Researcher: The target is the exodeoxyribonuclease 7 small subunit from Legionellales.

Target sequence: MTQSISKTAELSLFENSVLELTAIVDQLEKGQLPLAESLSHFEKGVKLIRQCQKALSEAEQTVQQLTQEQLESITTHE

Starting minibinder: NKKLKKIKKQTEELSRFLGPLDDLLEELKSIPPEDPEDSRKKVNSILKNDLKELINLLIKQVEVIEEIIEEIEEEEKKKKKKKKKKKKKK

Folding the sequences together gives this model.
Amino acid sequence: MTQSISKTAELSLFENSVLELTAIVDQLEKGQLPLAESLSHFEKGVKLIRQCQKALSEAEQTVQQLTQEQLESITTHE
Amino acid sequence: NKKLKKIKKQTEELSRFLGPLDDLLEELKSIPPEDPEDSRKKVNSILKNDLKELINLLIKQVEVIEEIIEEIEEEEKKKKKKKKKKKKKK
């Protein structure tokens, strides 16, 4: 049951965030909300996306470090 | 390395999309609340389209990151197999 911790955490975070974002998009698509409520929903959506972007940026940095360490190991003649 | 550059481009695209959104929100907040319903529908459509694009960018970036992690894990397994094979033949 113990898979890669970063992979499992990434999947759970993004699945939950995508569900919330999809609900916000559905509300905006209906177009029945007052302007102030539509802006509030959009702000919430952008905030969720920024949180996901931060998590992805951290995952990106980790992957970048691991790849660079592999490149240095490969350059020693194999 | 090509996939790492793709992730960086995706991150830059996302940041370029997100950056102007704060200015857009401030502009939309200054619109009087008595706007016609057609204007409200138009604004909602713009907001929806922007959010959908951001969601798509996030999903694509996650997919690329997952592919790189799988490649790194496969390469480490190959390295260990190669090392064990060399030791056994000697």

Modeller: All the structures and binding effects discussed here are predicted, not measured.

Researcher: The first step makes the binder swaps Asp22Gln, Leu28Ile and Gln61Asn. How does it compare with the starting design, our reference?

Modeller: It is a far poorer predicted binder. In the reference, Asp22 forms a salt bridge with target Arg50, while Leu28 and Gln61 rest against target Leu39 and Leu56. Neutral glutamine cannot keep that charge pairing, but the variant has no reliable placement, so its contacts are unknown.

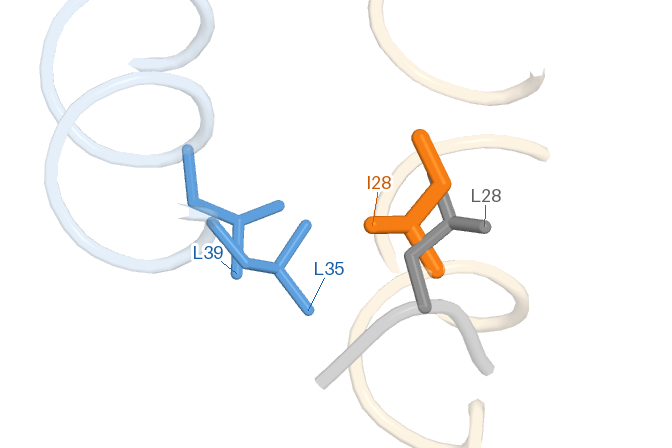
Leu28Ile near target Leu35 and Leu39, with the old side chain gray, the new one orange and target residues blue. Only one of the repeated predictions is pictured each time, with dashes for its possible hydrogen bonds; the description keeps to bonds found in a majority of the models.

Researcher: What about Arg40Phe, Val43Thr and Lys52Pro, in the second helix?

Modeller: These are expected to reduce affinity sharply. The original residues touch target Pro34, Leu35 and Val25. The variant's binding position is uncertain, though proline may disrupt the helix and threonine brings a hydroxyl to a hydrophobic contact.

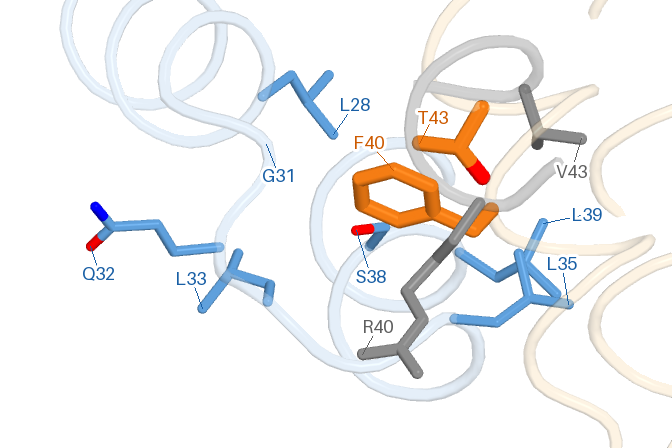
Arg40Phe and Val43Thr overlaid on the reference's pose, near target Leu33, Leu35, Ser38 and Leu39.

Researcher: And Ile7Ala, Gln61Tyr and Val62Ala?

Modeller: This step is predicted to improve binding and becomes the reference. Tyr61 keeps the contact with target Leu56 and adds a hydrogen bond to target Glu60, plausibly because it combines a broad ring with a polar tip. Ala62 still meets target Phe14 and Leu56, while Ala7 only grazes Glu60. Binder Thr11 moves its hydrogen bonding from Glu60 to target Gln53.

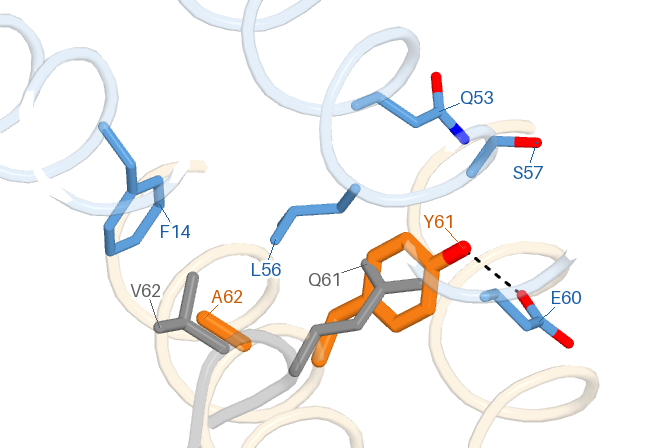
Gln61Tyr and Val62Ala with target Phe14, Gln53, Leu56 and Glu60.

Researcher: What do Leu14Ala, Leu47Phe and Glu66Asp do?

Modeller: They are predicted to be harmful. Ala14 loses leucine's contact with target Gln53, and binder Thr11 stops hydrogen bonding to that residue. Phe47 stays on target Phe42 but trades Ser38 and Leu39 for Val25, Leu28 and Gly45. Position 66 is marginal either way. Weaker support around Gln53 or the ring's bulk could be responsible.

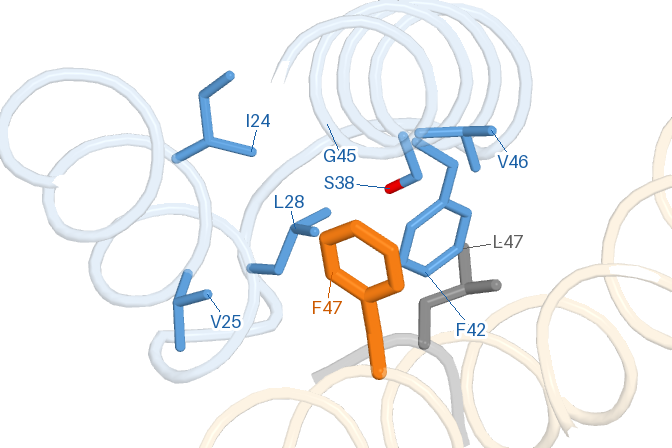
Leu47Phe among target Val25, Leu28, Ser38, Phe42 and Gly45.

Researcher: How do Leu18Gln, Arg40Asn and Ile55Ala fare?

Modeller: They are predicted to impair binding severely. Gln18 gives up leucine's packing against target Ile49 and Arg50 to hydrogen bond with Gln53, which loses its bonds to binder Thr11 and Ser15. That looks like a poor trade. Asn40 bonds to the target backbone at Leu33 instead of Gly31, and Ala55 still touches target Leu21.

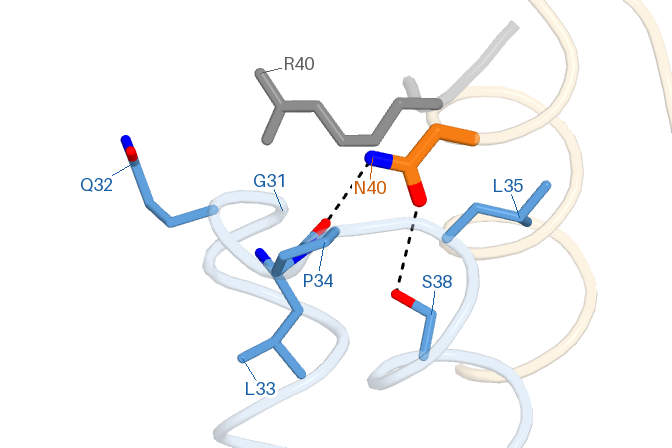
Arg40Asn beside target Gly31, Leu33, Pro34 and Leu35.

Researcher: What happens with Lys29Gly, Tyr61Leu and Ile72Lys?

Modeller: The result is a much poorer predicted binder, with no dependable placement. Glycine cannot reproduce Lys29's salt bridge with target Glu43, and leucine lacks the hydroxyl for target Glu60. Lysine brings a charge where Ile72 meets hydrophobic target Val63 and Leu66. Any of these could contribute.

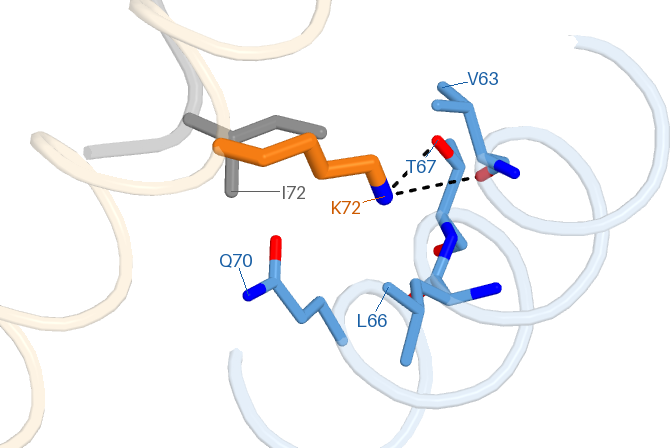
Ile72Lys near target Val63, Leu66, Thr67 and Gln70.

Researcher: And Thr11Asn, Leu58Ala and Lys90Asn?

Modeller: Together they are expected to enhance affinity, giving a new reference. Asn11 preserves the hydrogen bonding to target Gln53, and position 90 stays off the interface. Ala58 keeps target Phe14 but loses Ile49, Cys52 and Leu56. Meanwhile binder Ile65 gains target Leu56, and Ile72 forms a backbone hydrogen bond with target Gln70. The helix may settle differently, though no swap can be credited alone.

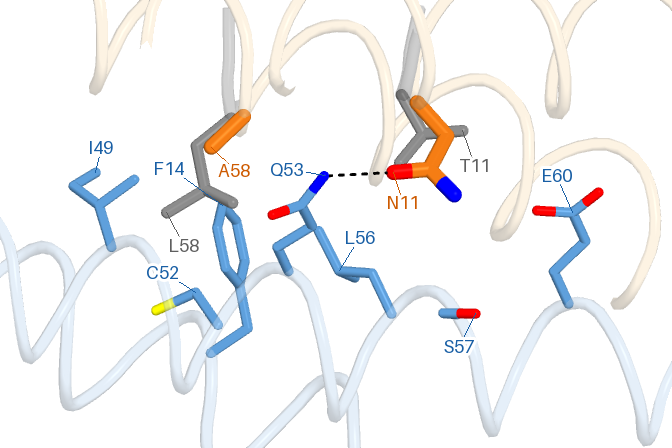
Leu58Ala and Thr11Asn with target Phe14, Ile49, Cys52, Gln53 and Leu56.

Researcher: What about Asp22Glu, Ile69Phe and Glu75Thr?

Modeller: They are predicted to be harmless, with no clear gain, so the reference stays. The longer Glu22 keeps the salt bridge with target Arg50 and reaches Val46. Phe69 adds target Leu11 to its Val63 contact, and Thr75 sits more firmly against target Gln70. Extra contacts need not mean better predicted binding.

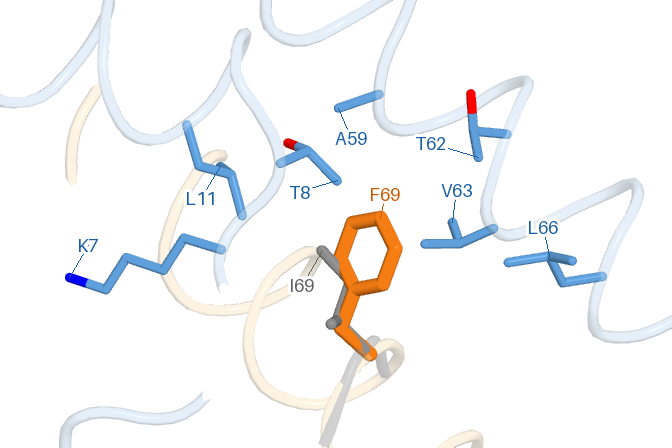
Ile69Phe near target Leu11, Val63 and Leu66.

Researcher: What follows from Ala7Gly, Lys29Leu and Lys79Glu?

Modeller: This step is expected to reduce affinity. Gly7 largely loses contact with target Glu60, and glycine tends to loosen helices. Leu29 exchanges the salt bridge with target Glu43 for contact with Leu39. Glu79 loses lysine's hydrogen bond to target Ser73 and only brushes Ile74.

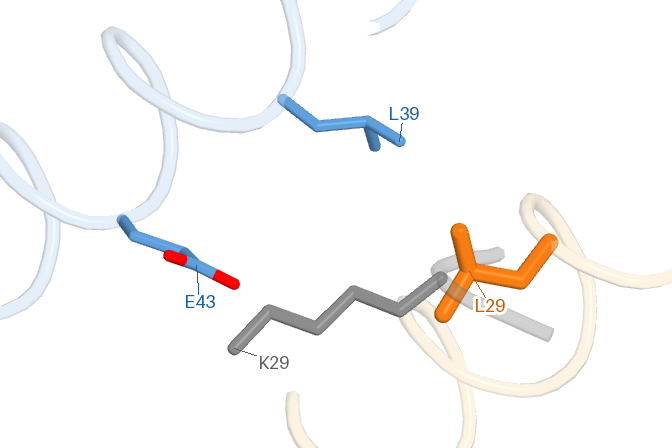
Lys29Leu beside target Leu39 and Glu43.

Researcher: And Leu25Val, Lys29Ala and Lys52Arg?

Modeller: Predicted binding is essentially unchanged, and the swaps are not kept. Val25 touches target Phe42 as well as Glu43. Arg52 trades contact with target Val25 for a salt bridge with Glu29. Ala29 loses the bridge to target Glu43, so that pairing appears dispensable, at least with these accompanying swaps.

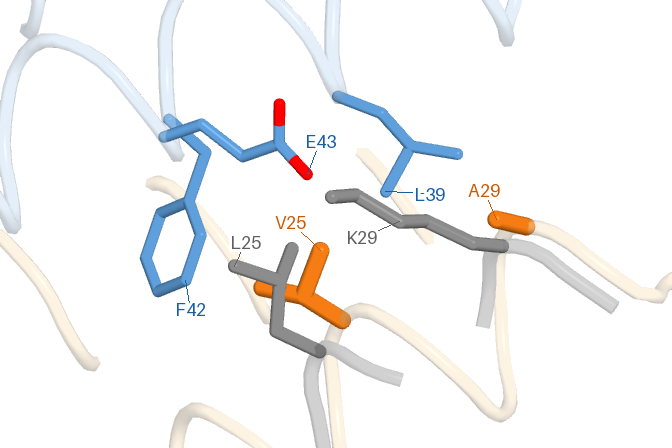
Leu25Val and Lys29Ala facing target Leu39, Phe42 and Glu43.

Researcher: How about Asp22Glu with Leu47Ala and Asp50Ala?

Modeller: This combination is predicted to be helpful and becomes the reference. Glu22 holds the salt bridge with target Arg50 while lying against it and Val46. Ala47 keeps target Phe42 and exchanges Ser38 for Leu28. Ala50 withdraws from Phe42, removing an acid from beside a hydrophobic ring. Since Asp22Glu appears earlier in a neutral step, the alanines may matter more, perhaps by easing the fit around Phe42.

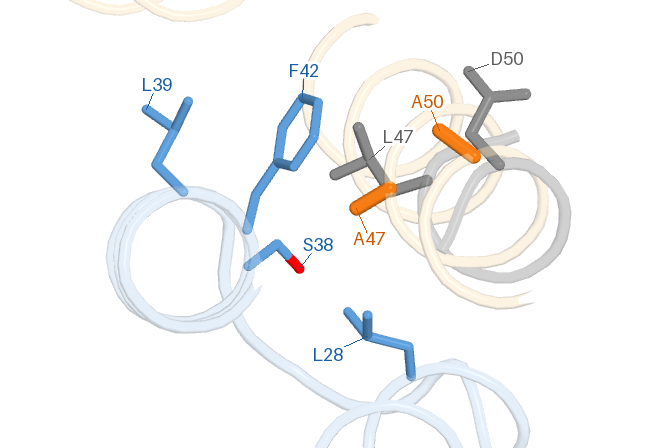
Leu47Ala and Asp50Ala near target Leu28, Ser38, Leu39 and Phe42.

Researcher: What do Ala47Val, Ile59Leu and Ile72Ala do?

Modeller: They are predicted to be very harmful. Val47 touches target Leu28 and Phe42 just as alanine does, and Leu59 makes firmer contact with target Phe14. Ala72, however, loses target Ile5, Leu66 and the backbone hydrogen bond with Gln70. Losing that hydrophobic anchor is a plausible cause, although branched valine may also fit less well.

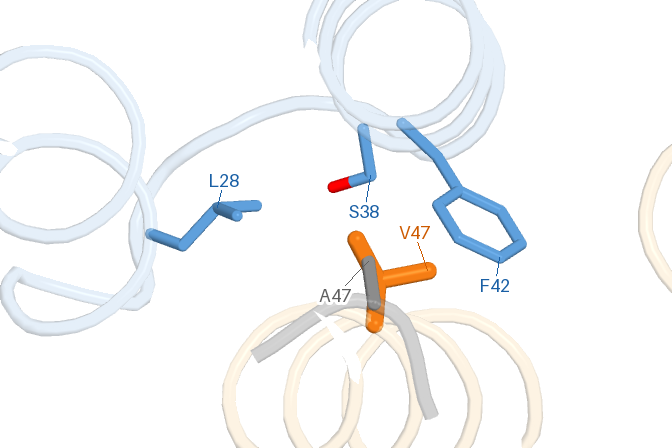
Ala47Val with target Leu28, Ser38 and Phe42.

Researcher: And Leu14Ile, Asn44Gln and Ala47Met?

Modeller: That gives a poorer predicted binder. Ile14 still meets target Gln53. Gln44 hydrogen bonds to target Ser38 and the Leu33 backbone, replacing asparagine's bond to the Leu28 backbone. Met47 leaves Leu28 for Ser38 and Leu39 while keeping Phe42, and binder Val43 loses Ser38 and Leu39. The longer side chains may be displacing their neighbour.

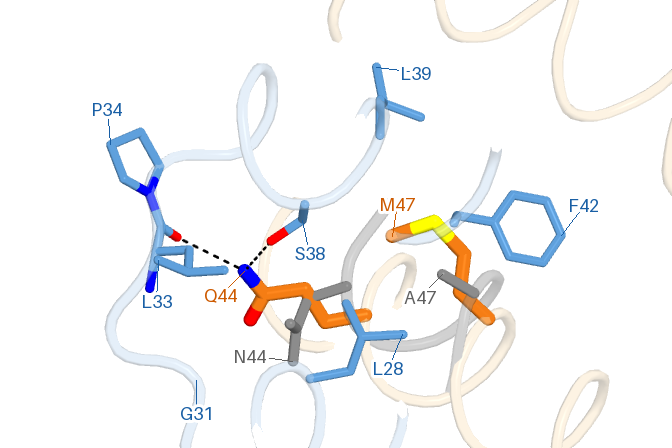
Asn44Gln and Ala47Met among target Leu28, Leu33, Ser38, Leu39 and Phe42.

Researcher: What about Ala47Asp, Lys52Val and Glu73Lys?

Modeller: These are expected to reduce affinity greatly. Asp47 loses target Leu28 and Phe42, probably because a charge suits that hydrophobic patch poorly. Val52 keeps target Val25 but loses the salt bridge with Glu29, and Lys73 has only a glancing contact with target Ile5. Hydrogen bonds from binder Asn11 and Ser15 to target Gln53 also disappear.

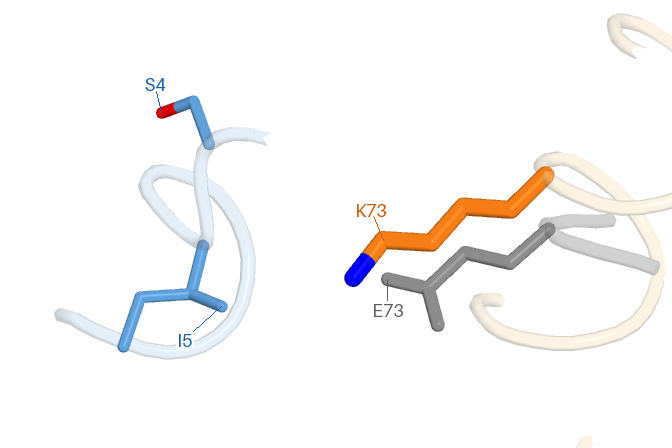
Glu73Lys near target Ser4 and Ile5.

Researcher: How do Ser15Tyr, Leu51Thr and Glu76His fare?

Modeller: They are predicted to impair binding badly. Tyr15 loses serine's hydrogen bond to target Gln53 and merely skims Arg50, and binder Asn11 loses its backbone bond with Gln53. Thr51 touches target Val25 rather than Gly45, where leucine may better fill the space left by glycine's missing side chain. His76 drops the hydrogen bond to target Gln70.

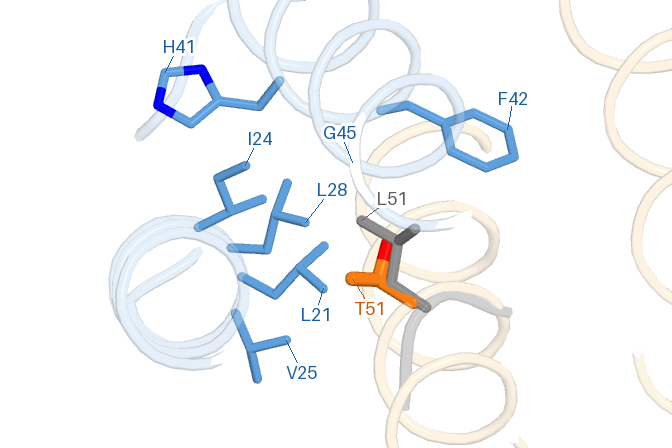
Leu51Thr near target Val25, Leu28, Phe42 and Gly45.

Researcher: And Leu4Thr, Ser39Phe and Ala58Val?

Modeller: They are predicted to be about neutral, leaving the reference in place. Thr4 keeps target Gln64 but loses Thr67, and Phe39 meets target Leu35 as serine does. Val58 adds target Ile49 and Cys52 to Phe14, so position 58 seems to tolerate more than alanine.

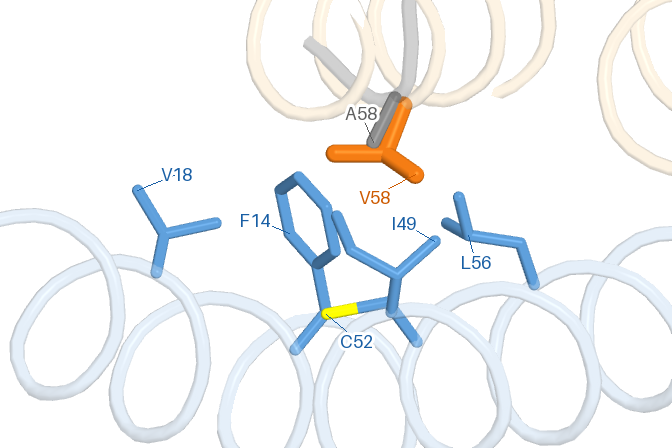
Ala58Val with target Phe14, Ile49, Cys52 and Leu56.

Researcher: Which design is best overall?

Modeller: The one carrying Ile7Ala, Thr11Asn, Asp22Glu, Leu47Ala, Asp50Ala, Leu58Ala, Gln61Tyr, Val62Ala and Lys90Asn. It is a far better predicted binder than the start, with a confidently modelled interface.

Final sequence: NKKLKKAKKQNEELSRFLGPLEDLLEELKSIPPEDPEDSRKKVNSIAKNALKELINLAIKYAEVIEEIIEEIEEEEKKKKKKKKKKKKKN

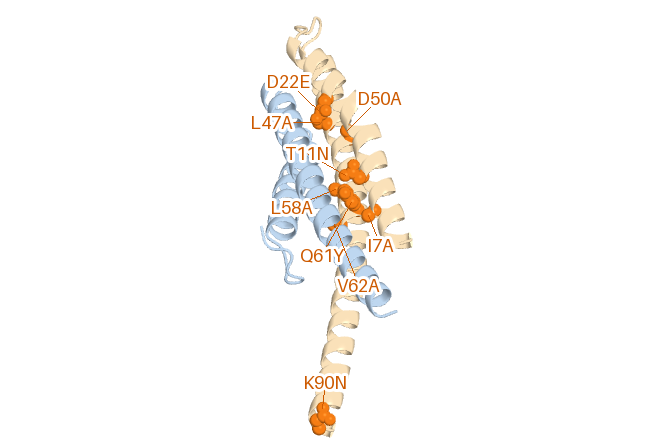
The final complex, with the target pale blue, the binder pale orange and side chains that differ from the start as orange spheres.

Researcher: What does this target want from a binder?

Modeller: The predictions favor two helices that cover its hydrophobic surface with a mix of large and small side chains, though grouped swaps make each preference an inference. Binder Leu18, Leu51 and Ile72 supply bulk against target Ile49, Gly45 and Leu66, respectively. Alanine suits binder position 47, by target Leu28 and Phe42, and small hydrophobic residues suit positions 58 and 62, by target Phe14.

Among polar contacts, they favor binder Asn11 and Ser15 bonding to target Gln53, with Leu14 alongside, and Tyr61 reaching target Glu60. They also favor an acid at binder position 22 for target Arg50, and Arg40 and Asn44 for the target backbone from Leu28 to Leu33.

They disfavor bulk or charge at binder position 47, alanine or lysine at 72, polar residues at 18 and 51, proline or glycine within the helices, and swaps that disturb the hydrogen bonds to target Gln53.